Scientist: The binder covers a strand edge and a neighbouring helix on a NUDIX hydrolase from Pseudodonghicola.

The target is: MSGKNGKPRKQYGALPFIQVGGKLRVVLITSRTHQNWIFPKGNRVPGRSGADSALQEAREEAGVIGRRWGRMKLRGIVDHPDGKIDLTLYPMRVERLRTSWPEAHQRRRVLVSVCEGEKLLTFKASRRMLRQWAAHFRNLPAEAGGGLSRSRSSQDSRARSGCR

The starting minibinder is: MKEFVVSRETMERIVDAESPLEVIGAADGIPDEELREVLKNAVLVVTFDDNTAKAYAEDGREYLIRAA

Modelled complex:
Amino acid sequence: MSGKNGKPRKQYGALPFIQVGGKLRVVLITSRTHQNWIFPKGNRVPGRSGADSALQEAREEAGVIGRRWGRMKLRGIVDHPDGKIDLTLYPMRVERLRTSWPEAHQRRRVLVSVCEGEKLLTFKASRRMLRQWAAHFRNLPAEAGGGLSRSRSSQDSRARSGCR
Amino acid sequence: MKEFVVSRETMERIVDAESPLEVIGAADGIPDEELREVLKNAVLVVTFDDNTAKAYAEDGREYLIRAA
């Protein structure tokens, strides 16, 4: 038992996603100090919930405007070089991606597939969160059945060696 | 205070808590030492709603937490 360190610092972040042409995409950004690929996150904003703090961080850090998706949240410990972080992510449906936002000059931003996101994300905890959220989302019948574009899935299965 | 069932395969344990996430926080009070250690060391906890969560161990074991 190595409990000399204090409890991990709690942080709250968003898992911003959108469906484009029936395909699931997520927003990632780089951290300012180490240029790690992460989801937007920060400390709890005084007077706001963890979910509202997460939405604010998505706006400020990633230029994402949207709404919390359901009641789902994902929690795990991030082993950051500067210390452990007790991270809670809130899935967030993207309504707009701004081209100018408060931290645009400090951070890179990408909109990528789940597969590409798992490859980019620096920390195992965040990769696990993305993987489990995506698995859950893909099993929801309402989300899968609403789209206009329905491609033949046999052709999609042939691209099994890489991200699509 | 509610009763939650923590389960995996045929194993089931009842834990009193206010919410699925509080089952993880209440782990120190769980008499079953093996279950207590798994819940405290879970690498991921997914909360689906006020009544349901899953805890994931590093070795891939999954524990369902559901209101009784």

What holds them together?

Colleague: All structures and binding effects here are computed, not measured. The binder's second strand pairs with the target's strand at Lys73 and Arg75, while its side chains reach target Met72, Leu74 and the helix spanning Arg128 to His136.

Scientist: Would you expect Val46→Tyr, in the binder's second strand, to destabilise the complex?

Colleague: Yes, it is likely greatly destabilised. Val46 sits against target Met72 and Leu74, and tyrosine yields no reliable pose. The ring is probably too bulky.

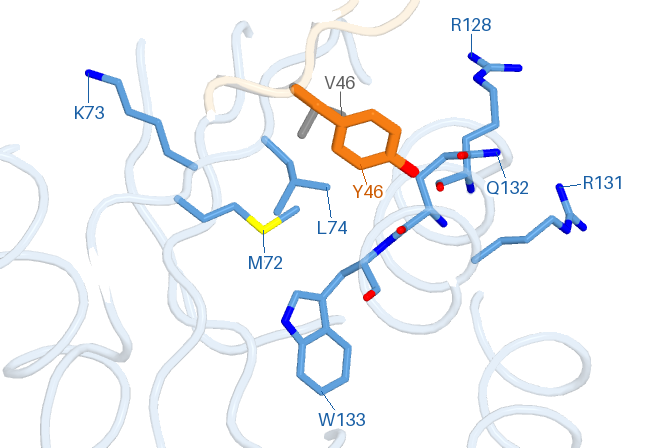
Val46→Tyr overlaid on the earlier pose near target Met72 and Leu74, with the old side chain gray, the new orange and target residues blue. Here and below, any dashes link polar atoms that lie close in one sampled model; the text counts only contacts that most of the models share.

Scientist: Is Val43→Asp, on that strand, predicted to improve on the current lead?

Colleague: No, a step backward. Aspartate forms a salt bridge with target Arg128, but apparently that cannot replace valine's nonpolar contact with it.

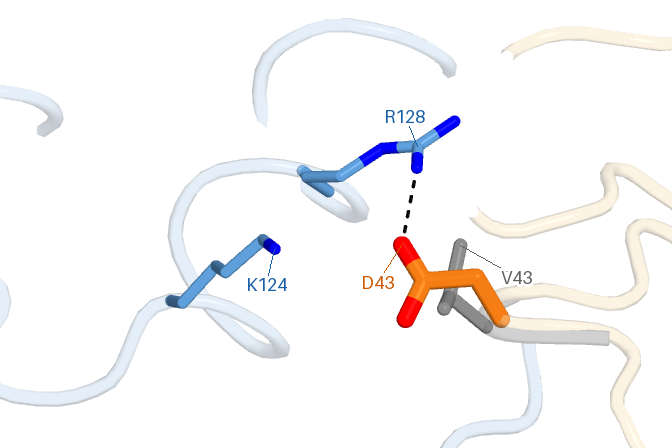
Val43→Asp near target Lys124 and Arg128.

Scientist: Does Leu21→Phe, in the second helix, make a better binder?

Colleague: No, it's predicted to be no different. Leucine touches target Arg75; the ring also reaches Lys73, without evident benefit.

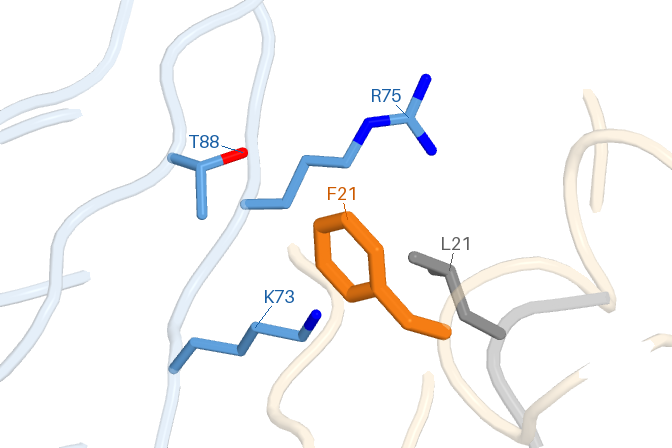
Leu21→Phe near target Lys73 and Arg75.

Scientist: Should I expect Leu21→Glu to leave binding intact, or change it?

Colleague: Expect a large change for the better. Glutamate trades the Arg75 contact for a salt bridge with target Lys73, so charge seems to suit this basic patch better than bulk. This becomes the current lead.

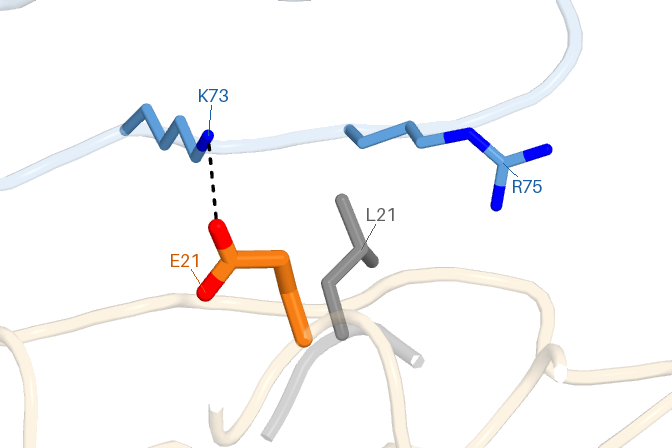
Leu21→Glu near target Lys73 and Arg75.

Scientist: Would Thr47→Asp, in the pairing strand, destabilise the complex?

Colleague: Yes, severely, the prediction says. Thr47 pairs backbones with target Lys73 and rests against it; with aspartate, no dependable pose emerges. Its poor fit to strands may outweigh any charge attraction.

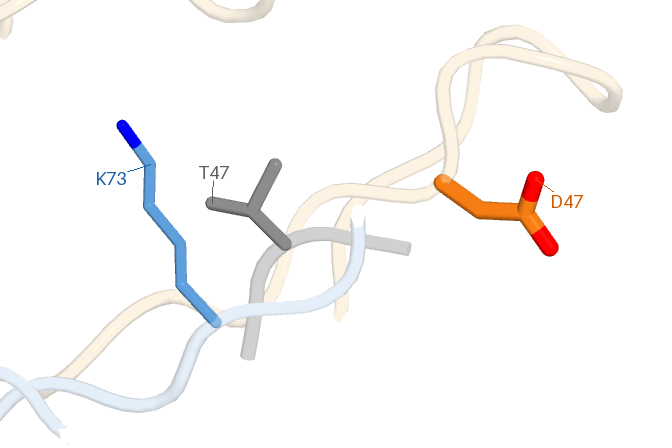
Thr47→Asp overlaid on the earlier pose beside target Lys73.

Scientist: Is the neighbouring Phe48→Glu a predicted improvement?

Colleague: No, a big step backward. Phe48 lies against target Met72 and His136, and the glutamate variant cannot be placed confidently. That patch probably needs nonpolar cover.

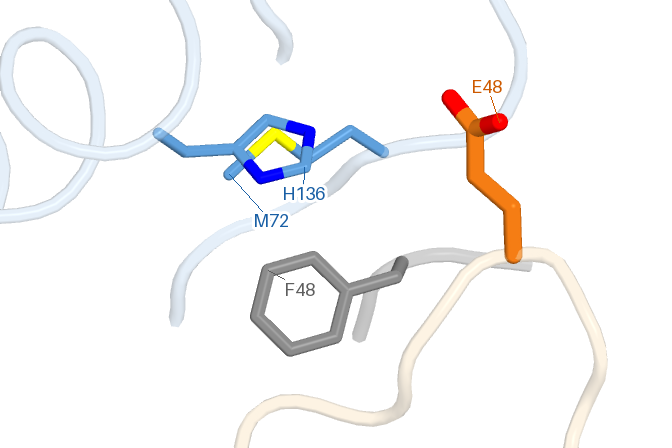
Phe48→Glu overlaid on the earlier pose near target Met72 and His136.

Scientist: Does Val45→Ile + Val46→Glu make a better binder?

Colleague: No, a far worse one, as modelled. Val45 pairs backbones with target Arg75, Val46 covers Met72 and Leu74, and the variant has no convincing pose. Burying a charge is a plausible cause, but neither substitution is isolated.

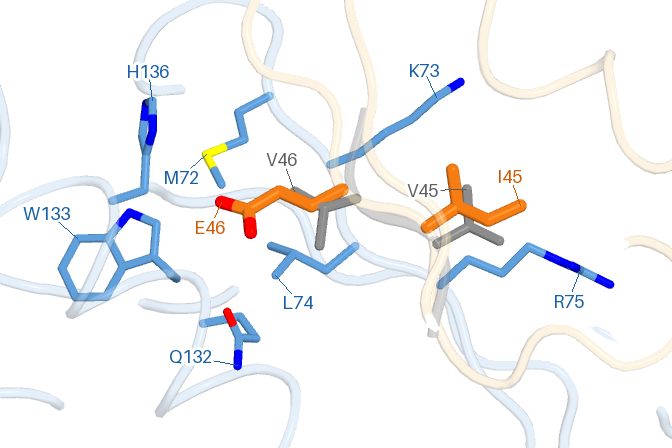
Val45→Ile + Val46→Glu overlaid on the earlier pose along target Met72 to Arg75.

Scientist: Should Leu44→Met + Val46→Ile, also in that strand, change binding?

Colleague: It should stay about intact. Methionine keeps target Arg128 and Gln132 and adds Met129, while isoleucine keeps Met72 and Leu74. Binder Tyr56 loses its hydrogen bond to Gln132. Modest nonpolar swaps seem tolerated, but the current lead stays.

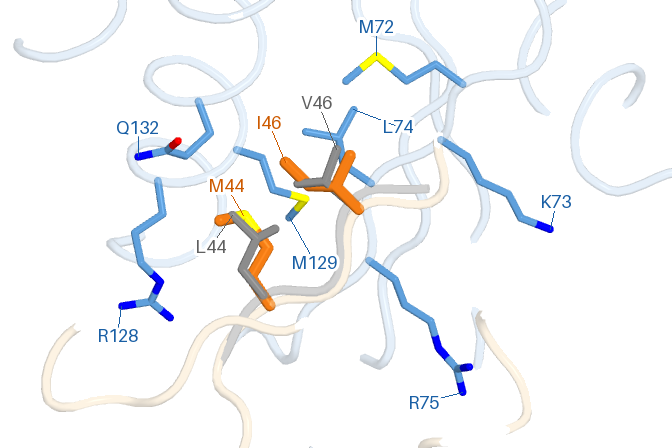
Leu44→Met + Val46→Ile near target Met72, Leu74, Arg128, Met129 and Gln132.

Scientist: Would Val43→Ile + Asp50→Glu destabilise the complex?

Colleague: Yes, likely by a lot. Val43 touches target Arg128, and Asp50, in a binder loop, forms a salt bridge with Arg71. No trustworthy pose remains, and the contacts don't explain why such mild changes cost so much.

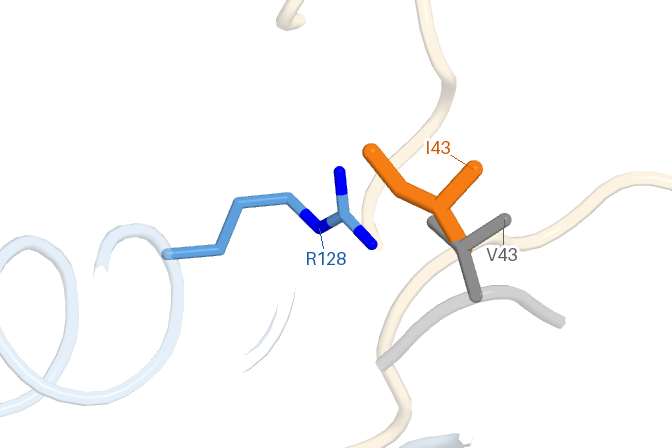
Val43→Ile beside target Arg128.

Scientist: Is Ile24→Trp + Thr47→Leu predicted to beat the current lead?

Colleague: No, it falls far behind. Position 24, in the second helix, has no stable target contact either way, and Leu47 still pairs with target Lys73. But the binder shifts, gaining hydrogen bonds through its Ala17 and Asp49 while losing the salt bridges from its Glu21 and Asp50. Either substitution could be responsible.

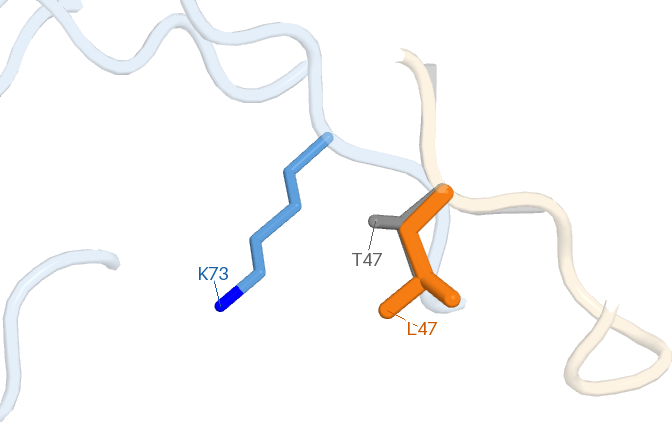
Thr47→Leu beside target Lys73.

Scientist: Does Pro20→Leu + Tyr56→Phe make a better binder?

Colleague: Yes, it's predicted to, and both are carried forward. Position 20, in the second helix, makes no lasting target contact before or after. Phe56, in the third strand, stays against target Gln132 without tyrosine's hydrogen bond. The contacts don't account for the gain.

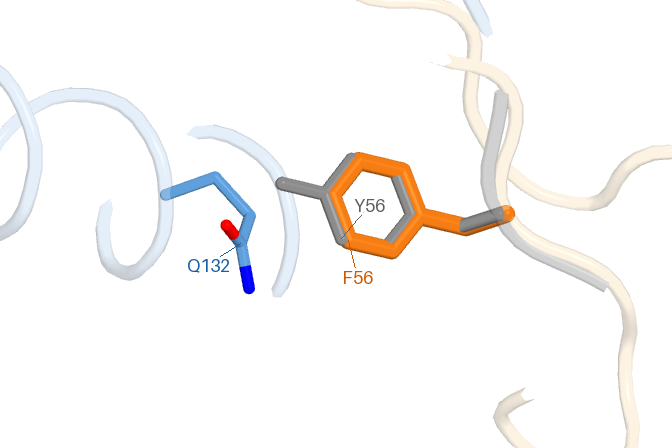
Tyr56→Phe beside target Gln132.

Scientist: Should Val46→His + Phe48→Leu leave binding intact?

Colleague: No, expect a change much for the worse. The original pair covers target Leu74, Met72 and His136; the variant finds no reliable pose. A polar ring at 46, a smaller side chain at 48, or both may spoil the fit.

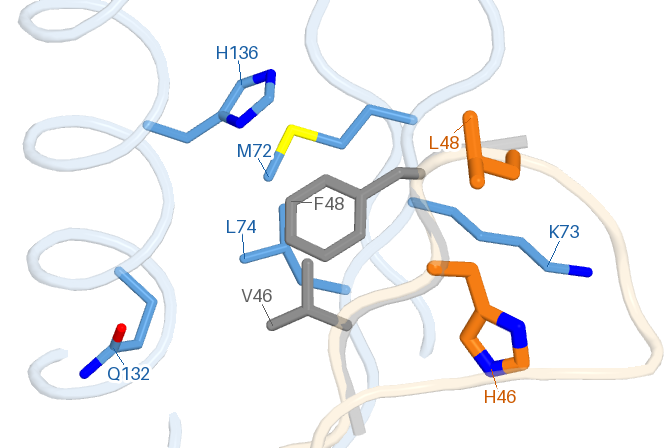
Val46→His + Phe48→Leu overlaid on the earlier pose near target Met72, Leu74 and His136.

Scientist: Would Val15→Leu, in the first helix, destabilise the complex?

Colleague: No, it is likely greatly stabilised, giving a new current lead. Val15 has no consistent target contact. With leucine the pose shifts: the backbones of binder residues 15 to 17 hydrogen-bond to target Lys73, and that of Ile14 to Arg75. The Glu21–Lys73 and Asp50–Arg71 salt bridges go. Leucine seems to act indirectly, by repositioning the binder.

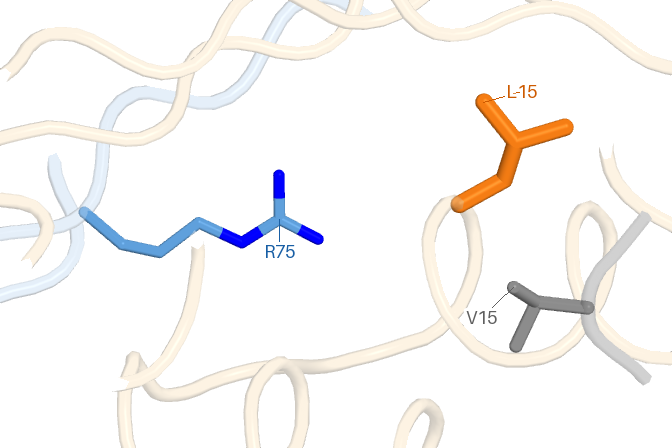
Val15→Leu near target Arg75, with the old binder overlaid on the new pose.

Scientist: Is Ser19→Arg + Val46→Tyr a predicted improvement?

Colleague: No, a large step backward, without a credible pose. Ser19, in a loop, touches target Lys10, which might repel arginine. But tyrosine at 46, by target Met72 and Leu74, was already costly alone and may suffice.

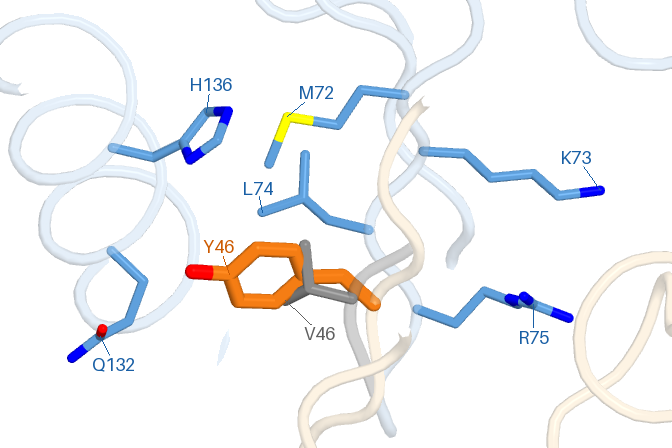
Val46→Tyr near target Met72 and Leu74.

Scientist: Does Glu21→Gln make a better binder?

Colleague: No, it's computed to be much the same. In this pose, Glu21 forms salt bridges with target Lys7 and Lys10 but sits near the like-charged Asp86. Glutamine hydrogen-bonds to Asp86 and the Pro8 backbone, while binder Glu22 takes up Lys10. These changes may cancel, and glutamate stays.

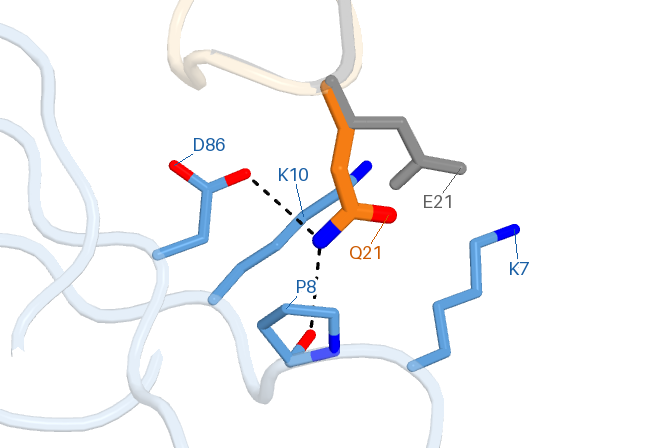
Glu21→Gln among target Lys7, Pro8, Lys10 and Asp86.

Scientist: Should Glu18→Leu, in the loop between the helices, change binding?

Colleague: Expect it to stay roughly intact. Glutamate's salt bridge with target Arg44 and hydrogen bond to Gly50 disappear, as do the bonds from binder Asp16 and Ala17 to Lys73. Leucine's backbone keeps Thr88 and adds Tyr12, perhaps compensating.

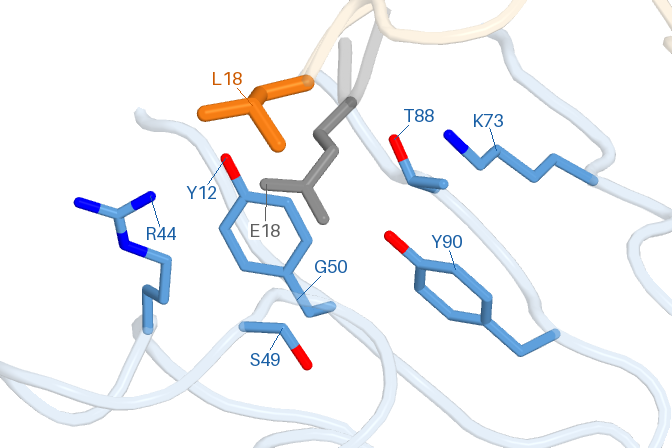
Glu18→Leu near target Tyr12, Arg44, Gly50 and Thr88.

Scientist: Would Glu18→Ser + Thr47→Lys destabilise the complex?

Colleague: Yes, likely greatly. Ser18 loses glutamate's partners and only grazes the target. Lys47 keeps the strand pairing but loses threonine's hydrogen bond to target Arg75. The pose shifts, and binder residues 15 to 17 let go of Lys73.

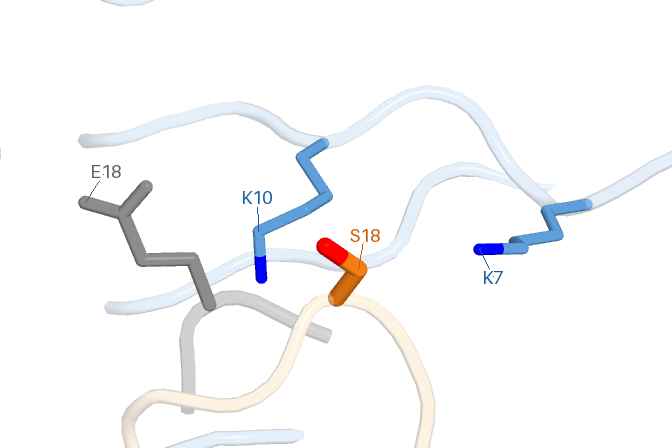
Glu18→Ser near target Lys7 and Lys10, with the old binder overlaid on the new pose.

Scientist: Is Glu18→Ser alone predicted to improve on the current lead?

Colleague: No, they're roughly equal. Serine gives up target Arg44 and Gly50 but keeps the backbone bond to Thr88. That implicates Lys47, alone or with serine, in the previous trial, perhaps through repulsion from target Lys73 and Arg75.

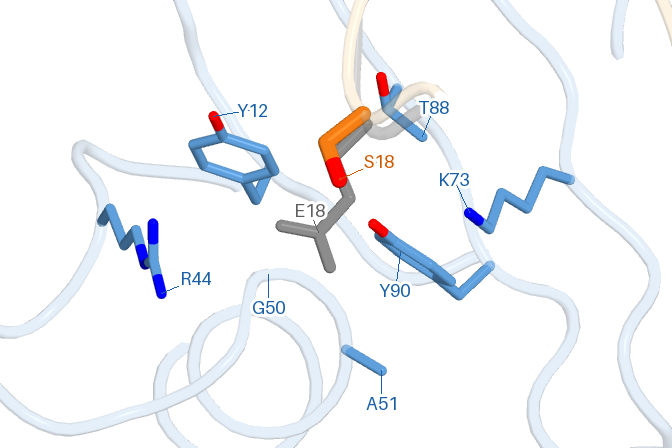
Glu18→Ser near target Arg44, Gly50 and Thr88.

Scientist: Which design is best overall?

Colleague: The one carrying Val15→Leu + Pro20→Leu + Leu21→Glu + Tyr56→Phe, predicted to bind far better than the start, with a confidently modelled interface.

Its sequence is: MKEFVVSRETMERILDAESLEEVIGAADGIPDEELREVLKNAVLVVTFDDNTAKAFAEDGREYLIRAA

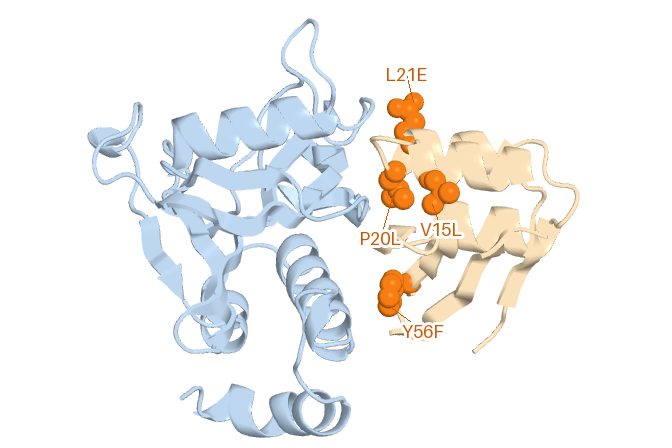
The final complex, target pale blue and binder pale orange, with side chains that differ from the start as orange spheres.

Scientist: What does this target want from a binder?

Colleague: The predictions favor a strand paired with target Lys73 and Arg75 through binder positions 45 and 47. Nonpolar side chains flank the pairing: valine at 43, leucine or methionine at 44, valine or isoleucine at 46, and phenylalanine at 48. Threonine is favored at 47.

They also favor leucine at 15, with binder backbone 14 to 17 bonding to the same target strand, and Leu20 together with Phe56. Position 21 suits glutamate or, in the final pose, glutamine, while 18 tolerates varied side chains.

Avoid acids at 43, 47 and 48, and tyrosine at 46. Polar residues at 46 and lysine at 47 are suspect too, though they appear only in combinations.